# Substitutions in a nanobody against the Pyrobaculum acetolactate synthase small subunit

The target was the acetolactate synthase small subunit from Pyrobaculum.

Target sequence, possibly a single domain: MWRISAILPKSLDGLGRLVAITRRAKVEVLKMTVTTNDMRTYNVVLEIRGEPDEVNWLVAKLDKLPEILSIEQINIGP

Starting nanobody, numbered sequentially: QVQLQESGGGLVQPGGSLRLSCTASESLKKFSAMGWYRQISGKERELVARIYNHKGITDYSDSVKGRFTITRDNTKNTVYLQMNSLKRGDTAVYYCNAQEIKGFDVEQIWGQGTQVTVSS

This is the structural model for those sequences.
């Protein structure tokens, strides 16, 4: 099981693109949170199940979006 | 525990320049972002400038765009704010800030603040 954390500008359009790309990945989304601490950016956290190759593909696709300010992934076990 | 040490504040005339420094007690790579906020007397703390460590993308408040520049030196664990063309309205306490993502939370780490006073 994996956690993906991303920061993007506070924009529903950007959030929509993140979801659209996530939909294309062959992963199971178990939890998604969207928060803002500064009224300028969203902090988006996904907890997912998927093969490492699919998770790496998802992170790489999201990272290519110019609005993705920060992204990381962490393996959190089964 | 992470600590942020600020320096470079002081008194300057309108049109002058100052450079603020903020040194972290840990590698800057630990943080998702670092930057500067300020508190103008009688107002809430507001973002001035921020740099995101992953891609080096910067974000500035509209009031400082074109006048202030944020940079970082990962080898010195230091973030700088170059403040040019200072105005009386820039008078504030400036706080260094670091953001660390911990699970579903974004933790904020603050420096003690440094006074910048723009006066003739």
């Amino acid at each position: 099981m994996w956690r993906i954390s991303a920061i993007l500008p506070k924009s529903l359009d950007g959030l929509g693109r993140l979801v659209a790309i996530t939909r294309r990945a062959k992963v199971e989304v178990l939890k998604m949170t969207v928060t803002t601490n500064d009224m300028r950016t969203y902090n988006v956290v996904l907890e997912i199940r998927g093969e490492p190759d699919e998770v790496n593909w998802l992170v790489a696709k999201l990272d290519k979006l110019p609005e993705i300010l920060s992204i990381e992934q962490i393996n959190i076990g089964p | 525990q992470v600590q942020l040490q600020e320096s470079g504040g002081g008194l300057v005339q309108p049109g002058g320049s100052l450079r603020l420094s903020c040194t972290a007690s840990e590698s800057l790579k630990k943080f998702s972002a670092m930057g500067w906020y300020r508190q103008i007397s009688g107002k809430e703390r507001e973002l001035v400038a921020r740099i995101y460590n992953h891609k080096g993308i910067t974000d500035y408040s509209d009031s400082v765009k074109g006048r202030f520049t944020i940079t970082r030196d990962n080898t010195k664990n230091t973030v700088y704010l170059q403040m040019n063309s200072l105005k009386r309205g820039d008078t504030a306490v400036y706080y260094c800030n670091a953001q660390e993502i911990k699970g579903f939370d974004v933790e904020q780490i603050w420096g003690q603040g440094t006074q910048v006073t723009v006066s003739s």

All structures and binding effects described here were predicted, not measured.

## 1. S32F

Ser32, in the binder's CDR1, only grazed target Ile7 and Ser70. With phenylalanine there, computed binding went up, and this variant became the current lead. The ring packed against both residues, probably covering surface that serine was too small to fill. Elsewhere, binder Phe104 gained a backbone hydrogen bond to target Asn43, while CDR2 lost contact with target Ile7 and Ile71.

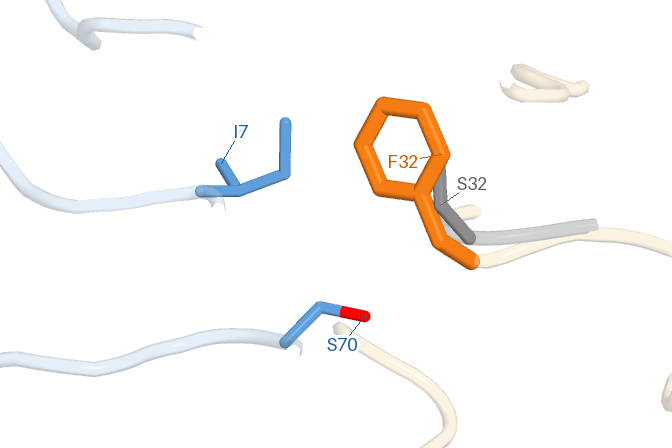
S32F beside target Ile7 and Ser70, with the old side chain gray, the new one orange and target residues blue. These views use one predicted model apiece and draw its polar contacts as dashes; some don't hold up in repeat predictions, and the text doesn't count them.

## 2. F32Q

Glutamine replaced the new ring lying against target Ile7 and Ser70. The variant was inferior by the score, so Phe32 stayed. Gln32 kept the Ile7 contact and hydrogen-bonded to target Glu72, but this apparently could not offset losing the Ser70 packing and binder Phe104's backbone bond.

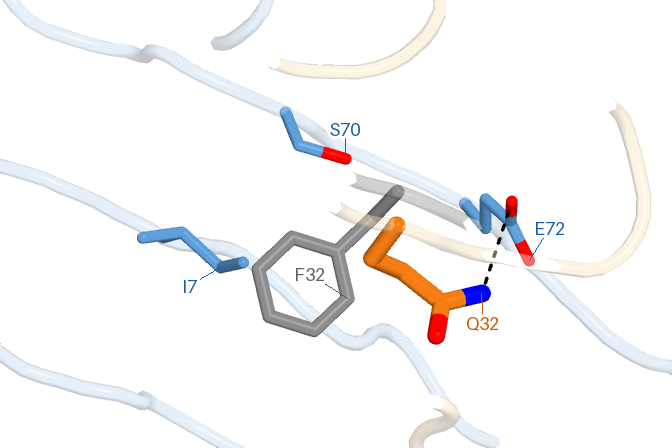
F32Q with target Ile7, Ser70 and Glu72.

## 3. Y52F and I57V

Tyr52 and Ile57, in CDR2, both rested on target Leu69. Trimming them was predicted to be advantageous, and both substitutions entered the current lead. Each retained its Leu69 contact, and the backbone of binder Tyr60 gained a hydrogen bond to target Arg40, although Phe32 slipped off target Ser70. The smaller pair may have let CDR2 settle better, but neither can be credited alone.

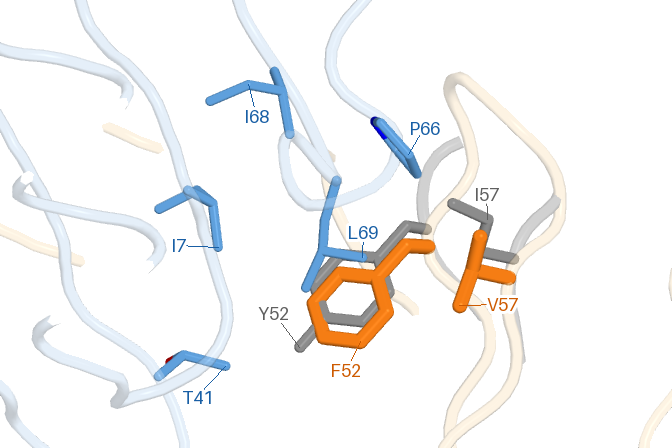
Y52F and I57V near target Ile7, Thr41 and Leu69.

## 4. F52W

Binder Phe52, which touched target Leu69, was enlarged to tryptophan. Computed binding went down sharply. Trp52 additionally reached target Ile7 and Thr41, but the binder lost Tyr60's backbone bond and some packing by His54 and Ile101. The bulkier ring probably disturbed the surrounding fit.

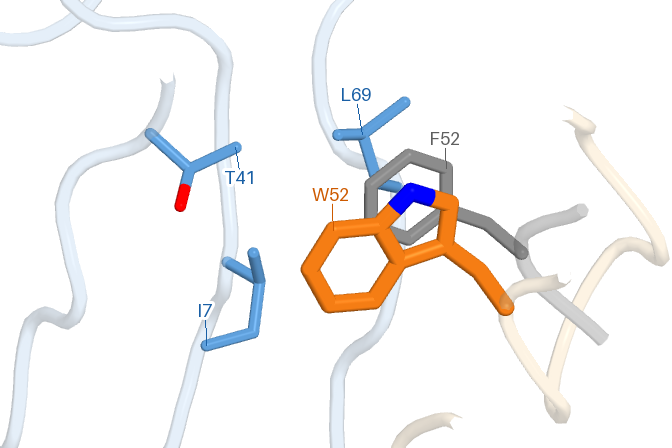
F52W with target Ile7, Thr41 and Leu69.

## 5. H54N and K55M

In CDR2, His54 hydrogen-bonded to target Asp63 and lay against it and Ser70. Lys55 formed a salt bridge with Asp63 and hydrogen bonds to the target backbone at Asp63, Leu65 and Ile68. The double variant was far less likely to bind, by the model, and could not be placed reliably. Methionine lacks the ammonium group behind those bonds, a plausible cause, though H54N may have contributed.

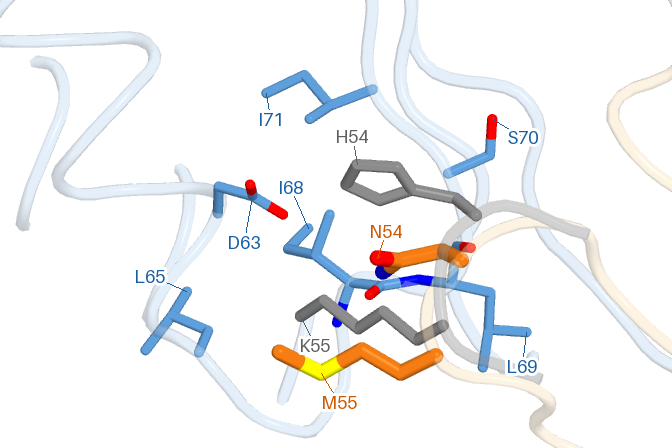
H54N and K55M, overlaid on the earlier pose, near target Asp63, Leu65, Ile68 and Ser70.

## 6. V106G

Val106, in CDR3, sat against target Asn37 and Asn43. Removing its side chain was predicted to be severely damaging. No dependable binding arrangement emerged, so lost packing and a floppier loop are only possible explanations.

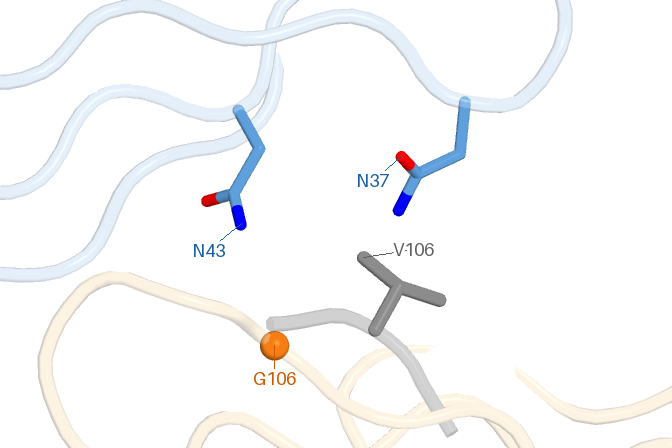
V106G with target Asn37 and Asn43.

## 7. R50H

Arg50, in CDR2, made a salt bridge with target Asp38 while sitting near the like-charged target Arg40. Histidine was far inferior by the score. It scarcely reached Asp38, suggesting that the bridge was worth more than any relief from repulsion.

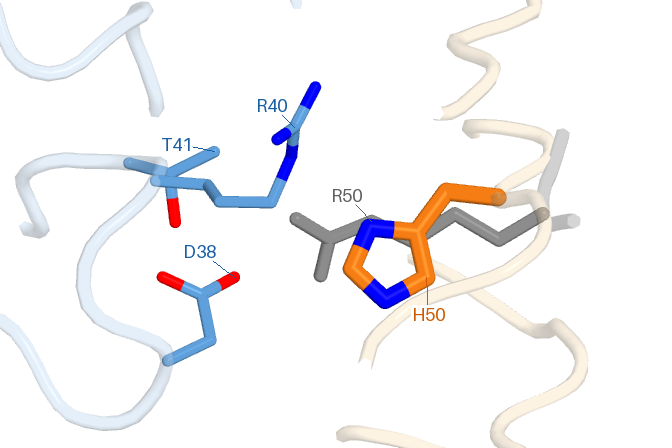
R50H with target Asp38, Arg40 and Thr41.

## 8. D59N

Asp59, in CDR2, was salt-bridged to target Arg40. Computed binding dropped steeply with the neutral amide. Asn59 made only marginal contact with Arg40, and binder Tyr60 lost its bond to that residue too. Since the two side chains are similar in size, charge was probably what mattered.

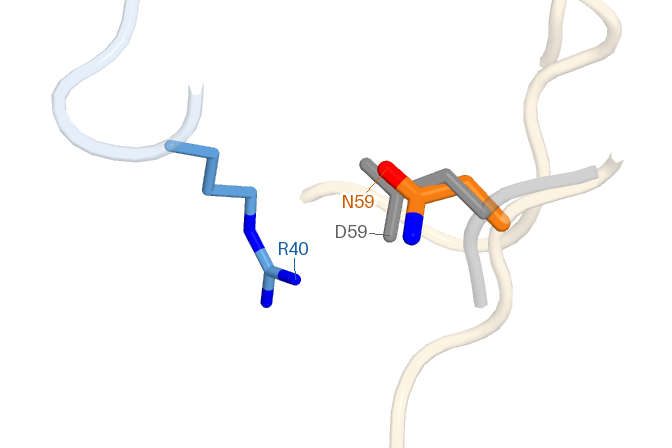
D59N with target Arg40.

## 9. F32S and H54Y

Binder Phe32 touched target Ile7, while His54 engaged target Asp63 and Ser70. Replacing both left the nanobody much less likely to bind, by the model. Tyr54 preserved histidine's contacts and added target Ile71, whereas Ser32 hardly met the target. The first variant suggests that losing Phe32 was part of the cost, but tyrosine's own effect is unknown.

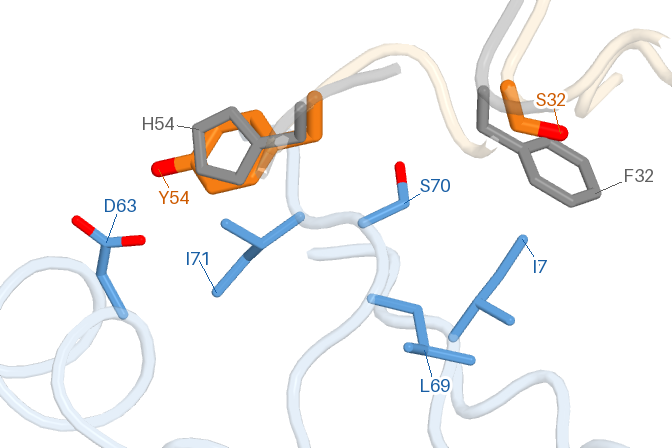
F32S and H54Y near target Ile7, Asp63, Ser70 and Ile71.

## 10. R50N

Binder Arg50, the partner of target Asp38, was changed to asparagine. Computed binding went down, though less drastically than with histidine. Asn50 had no consistent target contact, again pointing to a need for length and positive charge. New contacts from binder Gln99 to target Asn37 and from Ile101 to target Glu72 may have softened the loss.

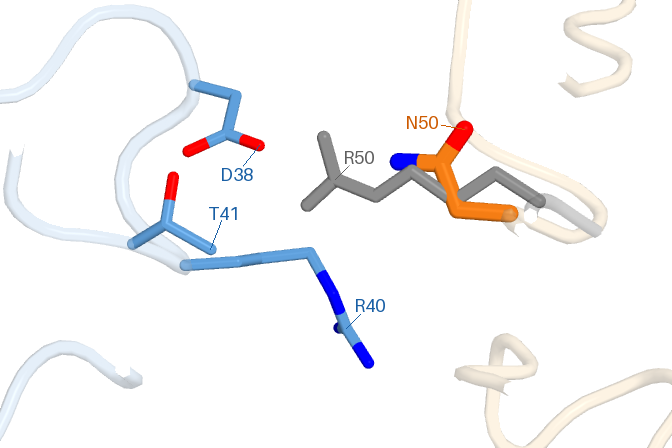
R50N with target Asp38, Arg40 and Thr41.

## 11. I101F

Ile101, in CDR3, lay on target strand residues Ser5 and Ile7. Phenylalanine was superior by the score and joined the current lead. Its ring kept those contacts and extended to target Ala6, Ser70 and Glu72, so a broad, flat side chain seems to suit these strands. Binder Phe32 also regained its packing with target Ser70 and added a backbone hydrogen bond there, while Val106 lost target Asn37.

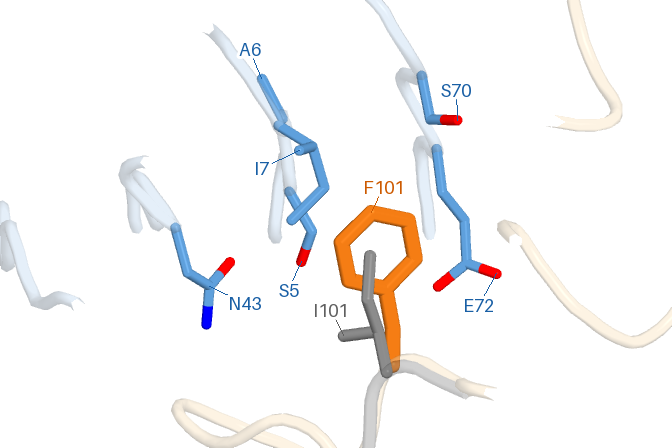
I101F with target Ser5, Ala6, Ile7, Ser70 and Glu72.

## 12. D105E

Asp105, in CDR3, only brushed target Asn43. Lengthening it was predicted to be tolerated, with no real gain, and the current lead was kept. Glu105 had the same charge and the same faint contact, which probably explains the indifference.

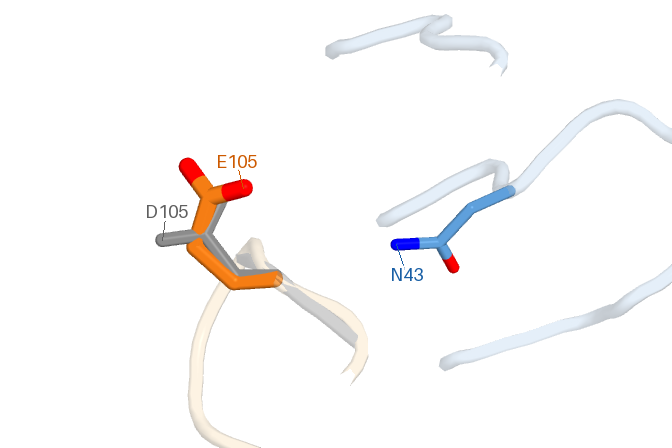
D105E with target Asn43.

## 13. F52Y and G103F

Binder Phe52 rested on target Leu69, and Gly103 in CDR3 skimmed target Arg3, Ser5 and Val45. Together, these substitutions were predicted to be damaging. Phe103 gained no firm contact. Tyr52 added target Ile7, but the backbone bonds from binder Phe32 and Tyr60 disappeared. Either the restored hydroxyl or the loss of glycine's flexibility could have shifted the fit.

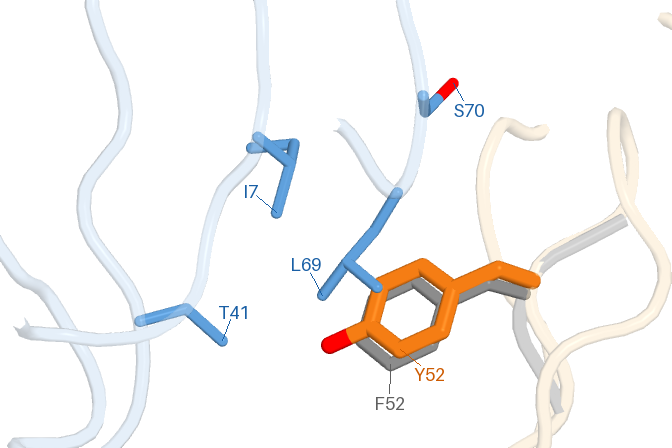
F52Y with target Ile7, Thr41, Leu69 and Ser70.

## 14. E100Q

Glu100, in CDR3, had no persistent contact with the target. Computed binding stayed about level with glutamine, which was not carried forward. Gln100 was equally uninvolved, so this charge appeared to matter little.

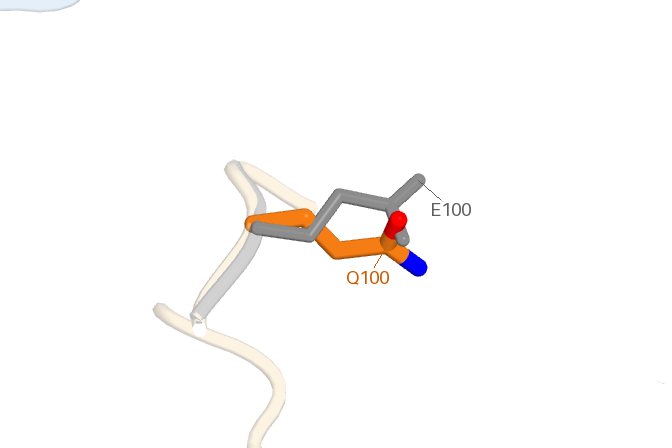
E100Q, with no target residue close enough to draw.

## 15. F32R and F104G

Binder Phe32 covered target Ile7 and Ser70. Phe104, in CDR3, spread across target Lys31, Thr33, Val45 and Glu47, with its backbone bonded to Asn43. The variant lacking both rings was far inferior by the score. Arg32 still packed against target Ile7 and reached Glu72, but Gly104 merely grazed target Arg3 and Val45, and both positions lost their backbone bonds. Emptying Phe104's site was probably costly, although its share cannot be separated.

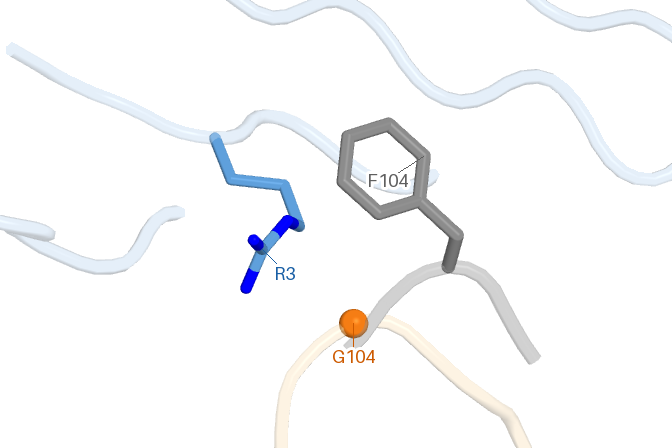
F104G near target Arg3, with the old binder overlaid on the new pose.

## 16. K55E and F104L

Binder Lys55 held target Asp63 and the nearby backbone, while Phe104 covered the strands around target Val45. Computed binding fell heavily with this pair, and the model found no trustworthy pose. Glutamate would be expected to repel Asp63 and cannot donate lysine's hydrogen bonds. Leucine's smaller surface may have added to the loss.

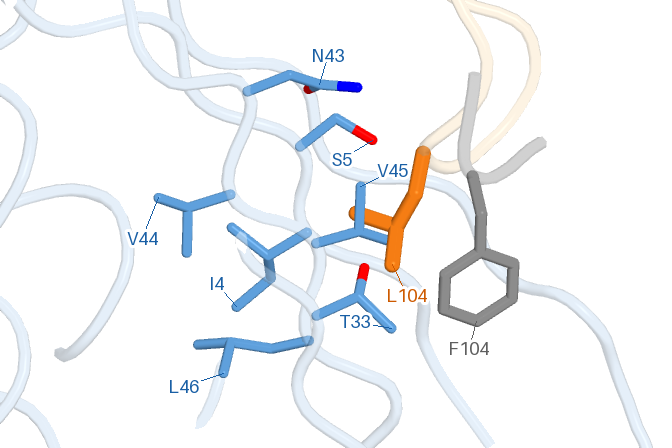
F104L, overlaid on the earlier pose, near target Thr33, Asn43 and Val45.

## 17. N53T

Asn53, in CDR2, made no lasting target contact. Threonine was about equal by the score and was not adopted. It also stayed clear of the target, the likely reason for its small effect. Binder Phe52 gained contact with target Ile7, while Phe32 lost its backbone bond.

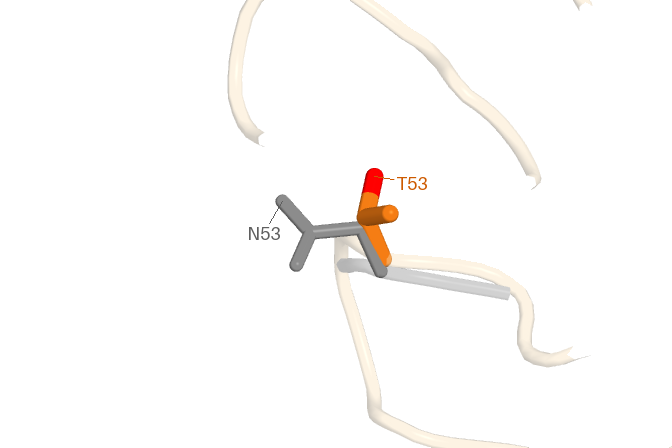
N53T, with no target residue near enough to show.

## The final design and what the target favored

The best design was variant 11, carrying S32F, Y52F, I57V and I101F. By the model, it was far more likely to bind than the starting nanobody, and its interface was predicted with confidence.

Final sequence: QVQLQESGGGLVQPGGSLRLSCTASESLKKFFAMGWYRQISGKERELVARIFNHKGVTDYSDSVKGRFTITRDNTKNTVYLQMNSLKRGDTAVYYCNAQEFKGFDVEQIWGQGTQVTVSS

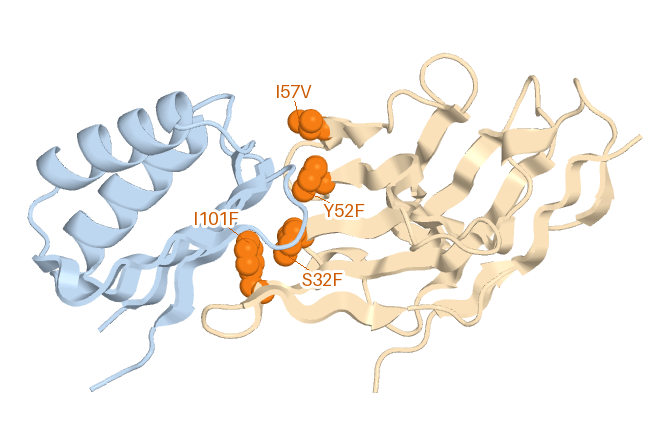
The final complex, with the target pale blue, the binder pale orange and side chains that differ from the start as orange spheres.

The predictions favored aromatic rings over the target's strands: binder Phe32 and Phe101 around target Ile7 and Ser70, and Phe104 around target Val45. They also favored complementary charges, pairing binder Arg50, Asp59 and Lys55 with target Asp38, Arg40 and Asp63, respectively. The cases for Lys55 and Phe104 are less direct, because neither was changed alone.

Moderate hydrophobic side chains suited the rest, with Phe52 and Val57 together on target Leu69 and Val106 on target Asn43. Conservative substitutions at binder positions 53, 100 and 105 made little difference. The predictions argued against breaking the salt bridges, replacing CDR3 packing residues with glycine, and enlarging position 52 to tryptophan, even though it touched more of the target.